The binder covered a patch on the sigma subunit of an AP complex from Parabasalia, where helices, loops and a strand present a mix of hydrophobic and charged side chains. Structures and shifts in binding all came from computation, and no experiment confirmed them.

Target sequence: MIYGFFVINENGDIRLARAYVEMSQETRNRLAHEVFRMVSTRASNLCNILPGDGITSYEFQRKVSIVYRAYASLFVITVVDECENPLAMLDIIHTFVEVLNGCFKDVSEVQLAFNPDKALQVLDSLINGGLIFETQTDVALSRLAEENAQDKRFGIKMNIPAK

Starting binder, a 74-residue minibinder: SGELARILGDYIRKALAAQNPDEQERALKEFLAALDKYAKEHNLSEEEYREVIEKGKVVYEEVERILEERARNN

Structure prediction before any mutation:
């Protein structure tokens, strides 16, 4: 199970945060900041998977790991239990960034900061209830295009490329 | 608030005075950092933060529209 999915800049500012287990927004933000501190000081040549044993901001019912990737000024950080394959999580992080690039045309920290609902819609196209249900970039993009074409009252328009 | 108005105004001035894309990008990064700093210093709730970001987004989109119009006119 995926417990948390966070996008955080090099200064620790949260650009996107989703918890898939019940917690307050305050607890979610503390968890996001804690896992950011654990990953942001690591050398770039270190493994992108580390144990979550040092996490104090939330009591997990299972042993957890932190799986992350760095993208320019952004960290994409996940907290997962023993039932998740960490290599599959790295692939989902990459797919998330690819889908973002398809939606925003030129994904940047500013675009994420000013369009958090659109970023969450992208995340929700891949992960539902802490479970991965989509792994293909083009399928996720086609689904997002269909959803946004049918609801003109959405607050955020998506730039999804035509096939 | 007067501090928020100053942050918005500083971005407008710097972005419209920019001579090249690097200066535009720097002004934009400084703008976003100032909004985040403002939110932290005032202990804004999640909803208050969203309101600040929305004000910032409106200003950003208006500046981008002006810069696009200038580029088309010369």
């Amino acid at each position: 199970m995926i417990y948390g999915f966070f996008v955080i800049n090099e200064n620790g500012d949260i650009r996107l945060a989703r918890a898939y287990v019940e917690m307050s927004q305050e607890t979610r933000n503390r968890l996001a900041h804690e896992v950011f501190r654990m990953v942001s000081t690591r050398a770039s040549n270190l493994c992108n998977i580390l144990p979550g044993d040092g996490i104090t901001s939330y009591e997990f019912q299972r042993k957890v790991s932190i799986v992350y990737r760095a993208y320019a000024s952004l960290f994409v950080i996940t907290v997962v239990d023993e039932c998740e394959n960490p290599l599959a999580m790295l692939d989902i992080i990459h797919t998330f960034v690819e889908v973002l690039n398809g939606c925003f045309k030129d994904v940047s920290e500013v675009q994420l900061a000013f369009n958090p609902d659109k970023a969450l819609q992208v995340l929700d196209s891949l992960i539902n209830g802490g479970l991965i249900f989509e792994t293909q970039t083009d399928v996720a993009l086609s689904r997002l295009a269909e959803e946004n074409a049918q609801d003109k009252r959405f607050g955020i328009k998506m730039n999804i490329p035509a096939k | 608030s007067g501090e928020l108005a100053r942050i918005l105004g500083d971005y407008i001035r710097k972005a419209l005075a920019a001579q090249n894309p690097d200066e535009q990008e720097r002004a934009l990064k400084e703008f976003l950092a100032a909004l985040d700093k403002y939110a932290k210093e005032h202990n804004l709730s999640e909803e208050e933060y969203r309101e600040v970001i929305e004000k910032g987004k409106v200003v950003y989109e208006e500046v981008e529209r002006i810069l696009e119009e200038r580029a088309r006119n010369n």

The binder lay against this patch with its second and third helices. Its L28 and L32 rested on the target's V110, while F31, L35, I53, K57 and Y60 gathered around the target's F114. Its D36 and E46 formed salt bridges with the target's R15 and R28, respectively. Every swap below was made in the binder, and each mutant was compared with the parent, the best design up to that point.

## Mutant 1

L28I+D36K+E46Q made a far poorer predicted binder, and the starting design remained the parent. The mutant could not be placed reliably on the target. Lysine at 36 would have put a positive charge beside the target's R15, and glutamine at 46 lacked the charge to pair with R28. Either loss was a plausible cause, although isoleucine also changed the shape offered to V110.

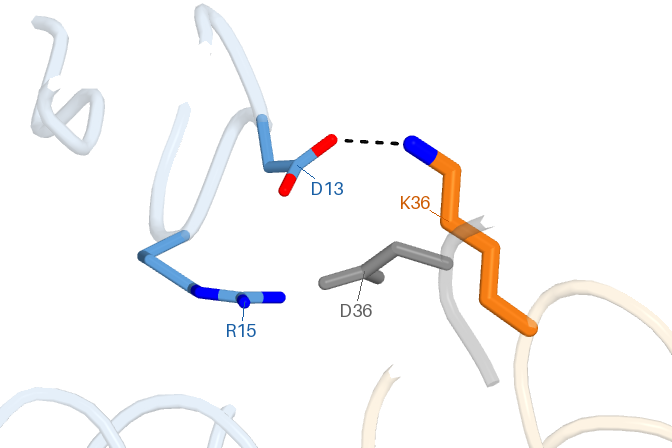
D36K is shown near the target's D13 and R15, with the old side chain gray, the new one orange and target residues blue. Throughout, dashed lines are the polar contacts of just the one model drawn; a bond that most other predictions lack is treated as absent in the text.

## Mutant 2

With I53M, the modelled interaction got stronger. Isoleucine on the third helix had touched only the target's F114, whereas methionine reached A113 as well. Its longer, flexible, unbranched side chain probably fitted this hydrophobic surface more fully. The mutant became the parent.

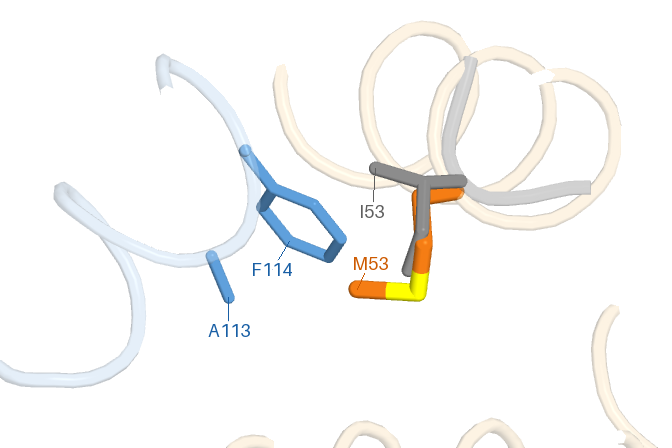
I53M is shown with the target's A113 and F114.

## Mutant 3

F31L+E46A+Y49F was predicted to impair binding and was dropped. Each swap removed something. Leucine only grazed the target's F114, and alanine gave up the salt bridge to R28 and hydrogen bonds to Q25 and N29. Phenylalanine lacked the hydroxyl through which Y49 had bonded to the target's R15. Their separate costs could not be told apart.

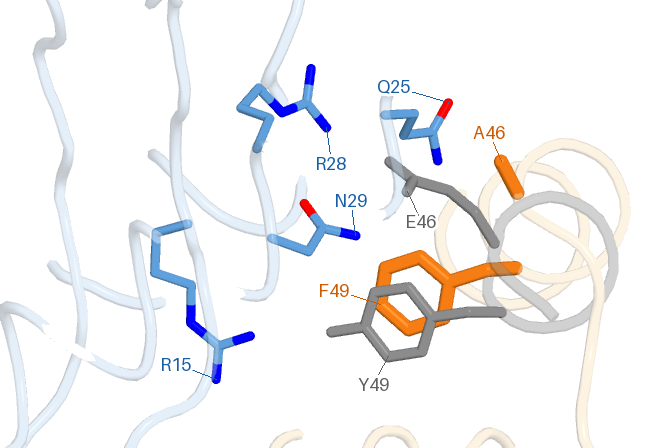
E46A and Y49F are shown with the target's R15, Q25, R28 and N29.

## Mutant 4

E54Q left predicted binding about the same, so the parent stayed. Although it sat next to M53 on the third helix, neither side chain kept up any contact with the target, which probably explains why removing the charge mattered so little.

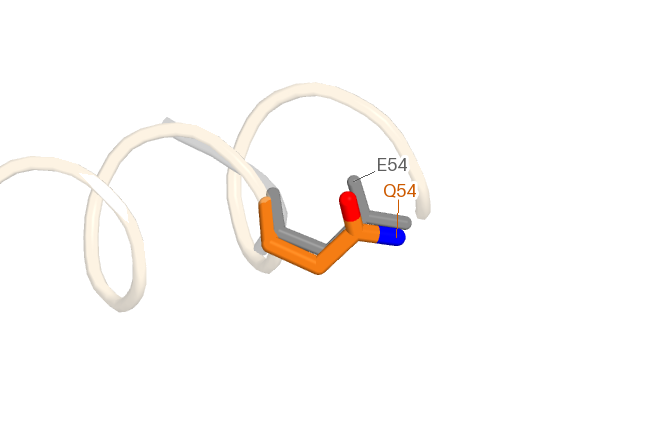
E54Q is shown, with no target residue near enough to draw.

## Mutant 5

The modelled interaction got much weaker with L32A+K40E+E46R, which was discarded. No dependable complex emerged. The binder's L32 had lain against the target's R15, E109, V110 and A113, a span too wide for alanine's methyl group. Arginine at 46 would have faced the like-charged R28, while K40 had merely brushed the target's N11.

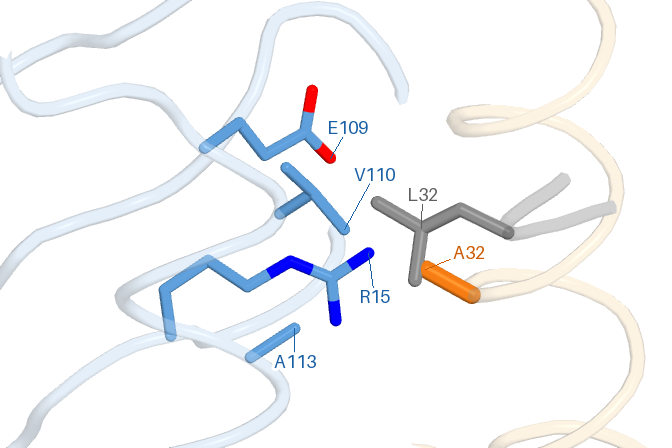
L32A is shown with the target's R15, E109, V110 and A113.

## Mutant 6

L35D+D36N+K57M was predicted to impair binding severely and was not kept. Its placement was uncertain, leaving only the old contacts as a guide. Aspartate at 35 would have brought a charge against the target's hydrophobic F114. Asparagine at 36 could not form a salt bridge with R15, nor could methionine's side chain replace lysine's hydrogen bond to N115.

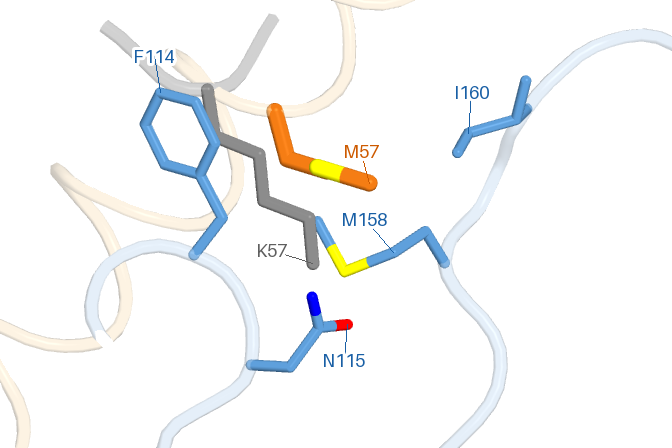
K57M is shown with the target's F114, N115, M158 and I160.

## Mutant 7

D36Y+K40R+R50L gave a poorer predicted binder, and the parent stood. Tyrosine lay against the target's D13 and I14 and bonded to the I14 backbone, leucine settled on P116, and arginine found no lasting partner. However, the binder shifted, and the target's R15 lost its contacts with binder positions 32, 36 and 49. The new packing apparently did not make up for such losses.

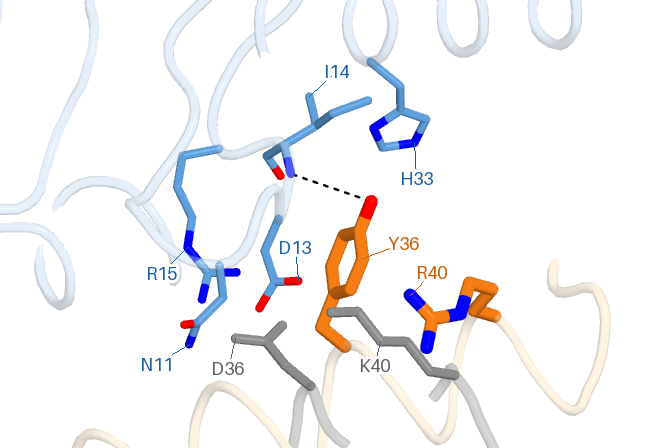
D36Y and K40R are shown with the target's N11, D13, I14, R15 and H33.

## Mutant 8

K57I weakened the modelled interaction and was set aside. Lysine had done double duty, laying its hydrocarbon stretch on the target's F114 and hydrogen bonding to N115. Isoleucine touched F114 and P116 but could not make that bond. The binder also moved, gaining packing around V110 and F114 while its E46 parted from Q25 and R28. Extra hydrophobic contact seemed a poor exchange for these polar links.

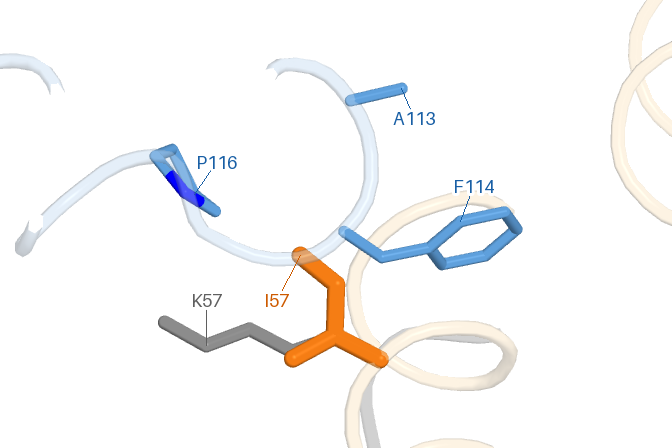
K57I is shown with the target's A113, F114 and P116, the old binder overlaid on the new pose.

## Mutant 9

For F31I+L32A+K40E, predicted binding was far weaker, so nothing was carried forward. The binder had no clear position on the target. Shrinking both F31 and L32 would have thinned the second helix's packing against the target's V110, A113 and F114. L32A and K40E had also appeared together in mutant 5, so neither could be blamed alone.

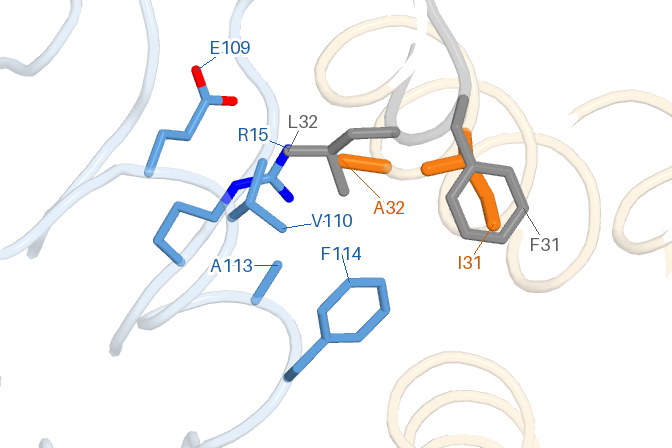
L32A and F31I are shown with the target's R15, E109, V110, A113 and F114.

## Mutant 10

D36S+E46R+Y60Q was a much poorer predicted binder and was rejected. Its docking could not be trusted. The swaps removed the acidic partners of the target's R15 and R28, along with an aromatic ring that had rested on F114, so the damage may have been spread across the interface.

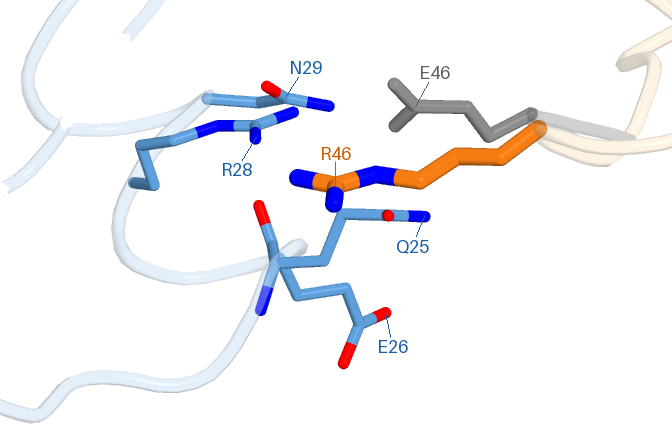
E46R is shown with the target's Q25, E26, R28 and N29, the mutant overlaid on the earlier design's pose.

## Mutant 11

E46R alone was predicted to impair binding, and the parent was retained. Arginine still touched the target's Q25, but the salt bridge to R28 and hydrogen bonds to Q25 and N29 vanished, suggesting that this corner preferred an acid. The decline was smaller than in mutants 5 and 10, so their other swaps probably added to the harm.

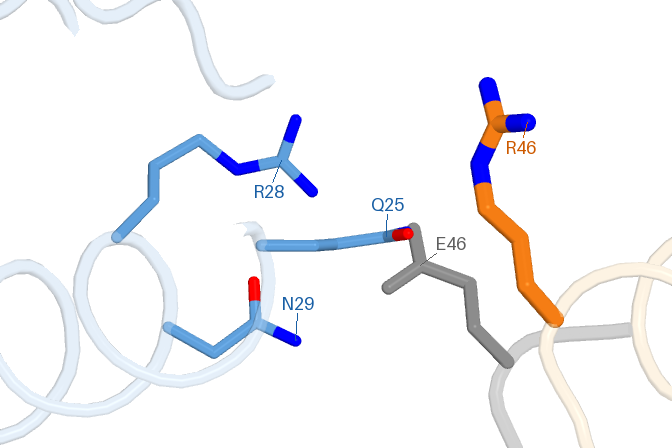
E46R is shown with the target's Q25, R28 and N29.

## Mutant 12

F31Y+L35Y+E46N made the modelled interaction far weaker and went no further. Y31 still met the target's F114, but the bulky Y35 did not. Asparagine preserved the hydrogen bonds to Q25 and N29 without the R28 salt bridge, and the binder's Y60 lost its bond to Q111. Keeping part of the polar network was not enough in this combination.

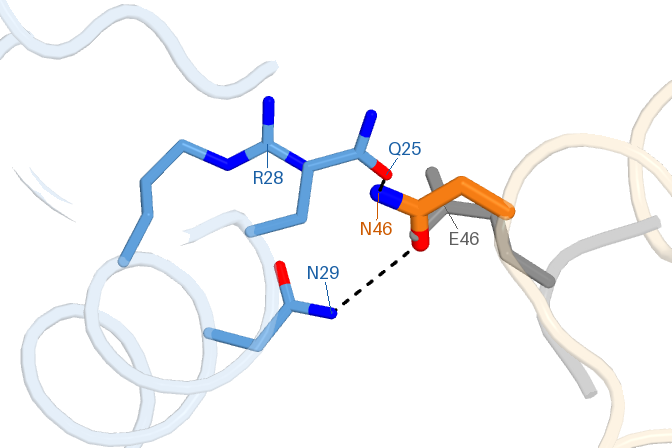
E46N is shown with the target's Q25, R28 and N29.

## Mutant 13

L8H+P21K+Y60K was predicted to improve binding and became the parent. Position 8, on the first helix, and position 21, on the second, had no persistent target contact before or after. Lysine at 60 kept the packing on the target's F114 but lost tyrosine's hydrogen bond to Q111. The contacts did not explain the gain.

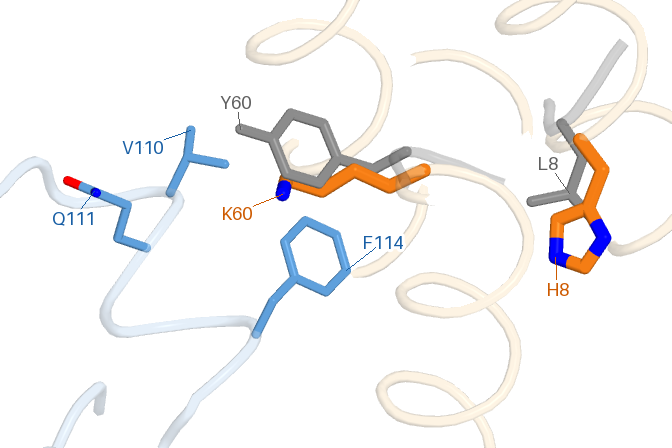
Y60K and L8H are shown with the target's V110, Q111 and F114.

## Mutant 14

A far poorer predicted binder came from F31Y+L35I+K57Y, leaving the parent in place. Each new side chain still touched the target's F114, but position 57 lost its hydrogen bond to N115, as in mutant 8. That loss may have contributed, as may a less snug fit around the ring, though no swap was isolated.

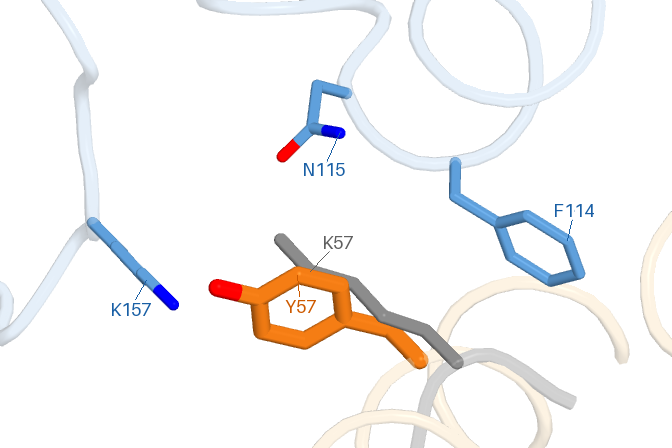
K57Y is shown with the target's F114, N115 and K157.

## Mutant 15

With D36Q+E46Y+M53V, the modelled interaction weakened sharply, and the mutant was dropped. No convincing arrangement was found. Neutral side chains replaced the acids facing the target's R15 and R28, and valine was probably too short to cover both A113 and F114 as methionine had.

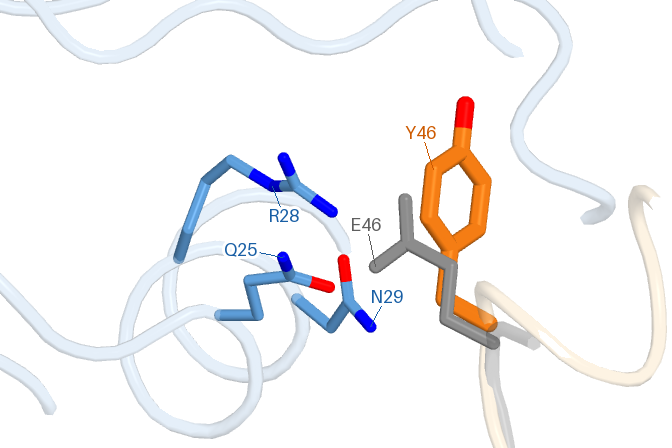
E46Y is shown with the target's Q25, R28 and N29.

## Mutant 16

L28A+K37R+K60Y yielded a better predicted binder, which became the parent. Alanine still touched the target's V110, and the restored tyrosine lay on both V110 and F114, while position 37 stayed clear of the target. The binder's K29 gained a hydrogen bond to S73, and its R50 lost a salt bridge to D117. A smaller residue at 28 may have let the tyrosine settle closer, but the swaps were only tested together.

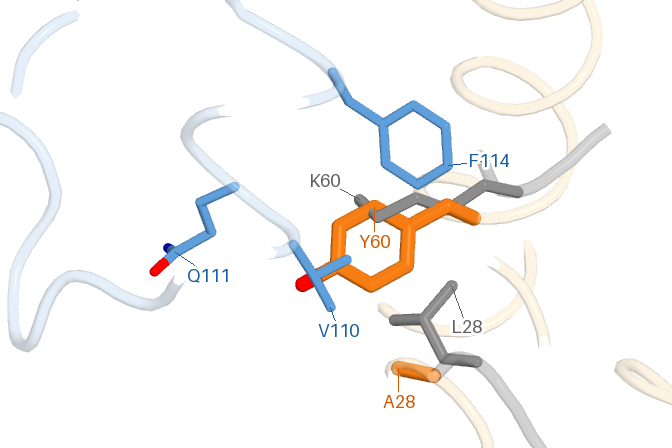
K60Y and L28A are shown with the target's V110, Q111 and F114.

## What the predictions favored

Mutant 16 was the best design overall, a far better predicted binder than the start, with a confidently modelled interface. It carried L8H+P21K+L28A+K37R+I53M.

Final binder: SGELARIHGDYIRKALAAQNKDEQERAAKEFLAALDRYAKEHNLSEEEYREVMEKGKVVYEEVERILEERARNN

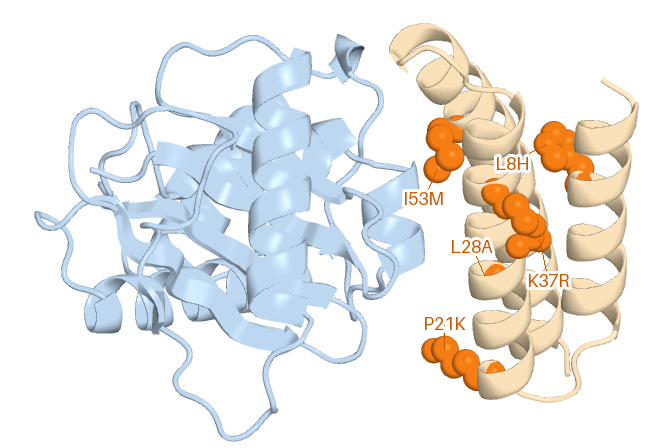
The final complex is shown with the target pale blue, the binder pale orange and side chains that differ from the start as orange spheres.

The predictions favored hydrophobic cover for the target's V110, A113 and F114, supplied by the binder's F31, L32, L35 and M53. Methionine at 53 was the only gain traced to a single swap. Alanine sufficed at 28, and both tyrosine and lysine at 60 appeared in improved designs.

Around this core, they favored lysine at 57, able to pack on F114 and bond to N115, and acids at 36 and 46. The binder's D36 paired with R15 despite the nearby negative charge of D13. Its E46 met Q25 and N29 in the final model, having paired with R28 in earlier parents.

The clearest things to avoid were arginine at 46 and isoleucine at 57, each predicted to impair binding alone. On the weaker evidence of combined swaps, the predictions also disfavored shrinking L32, replacing F31 or L35, and removing the acid at 36.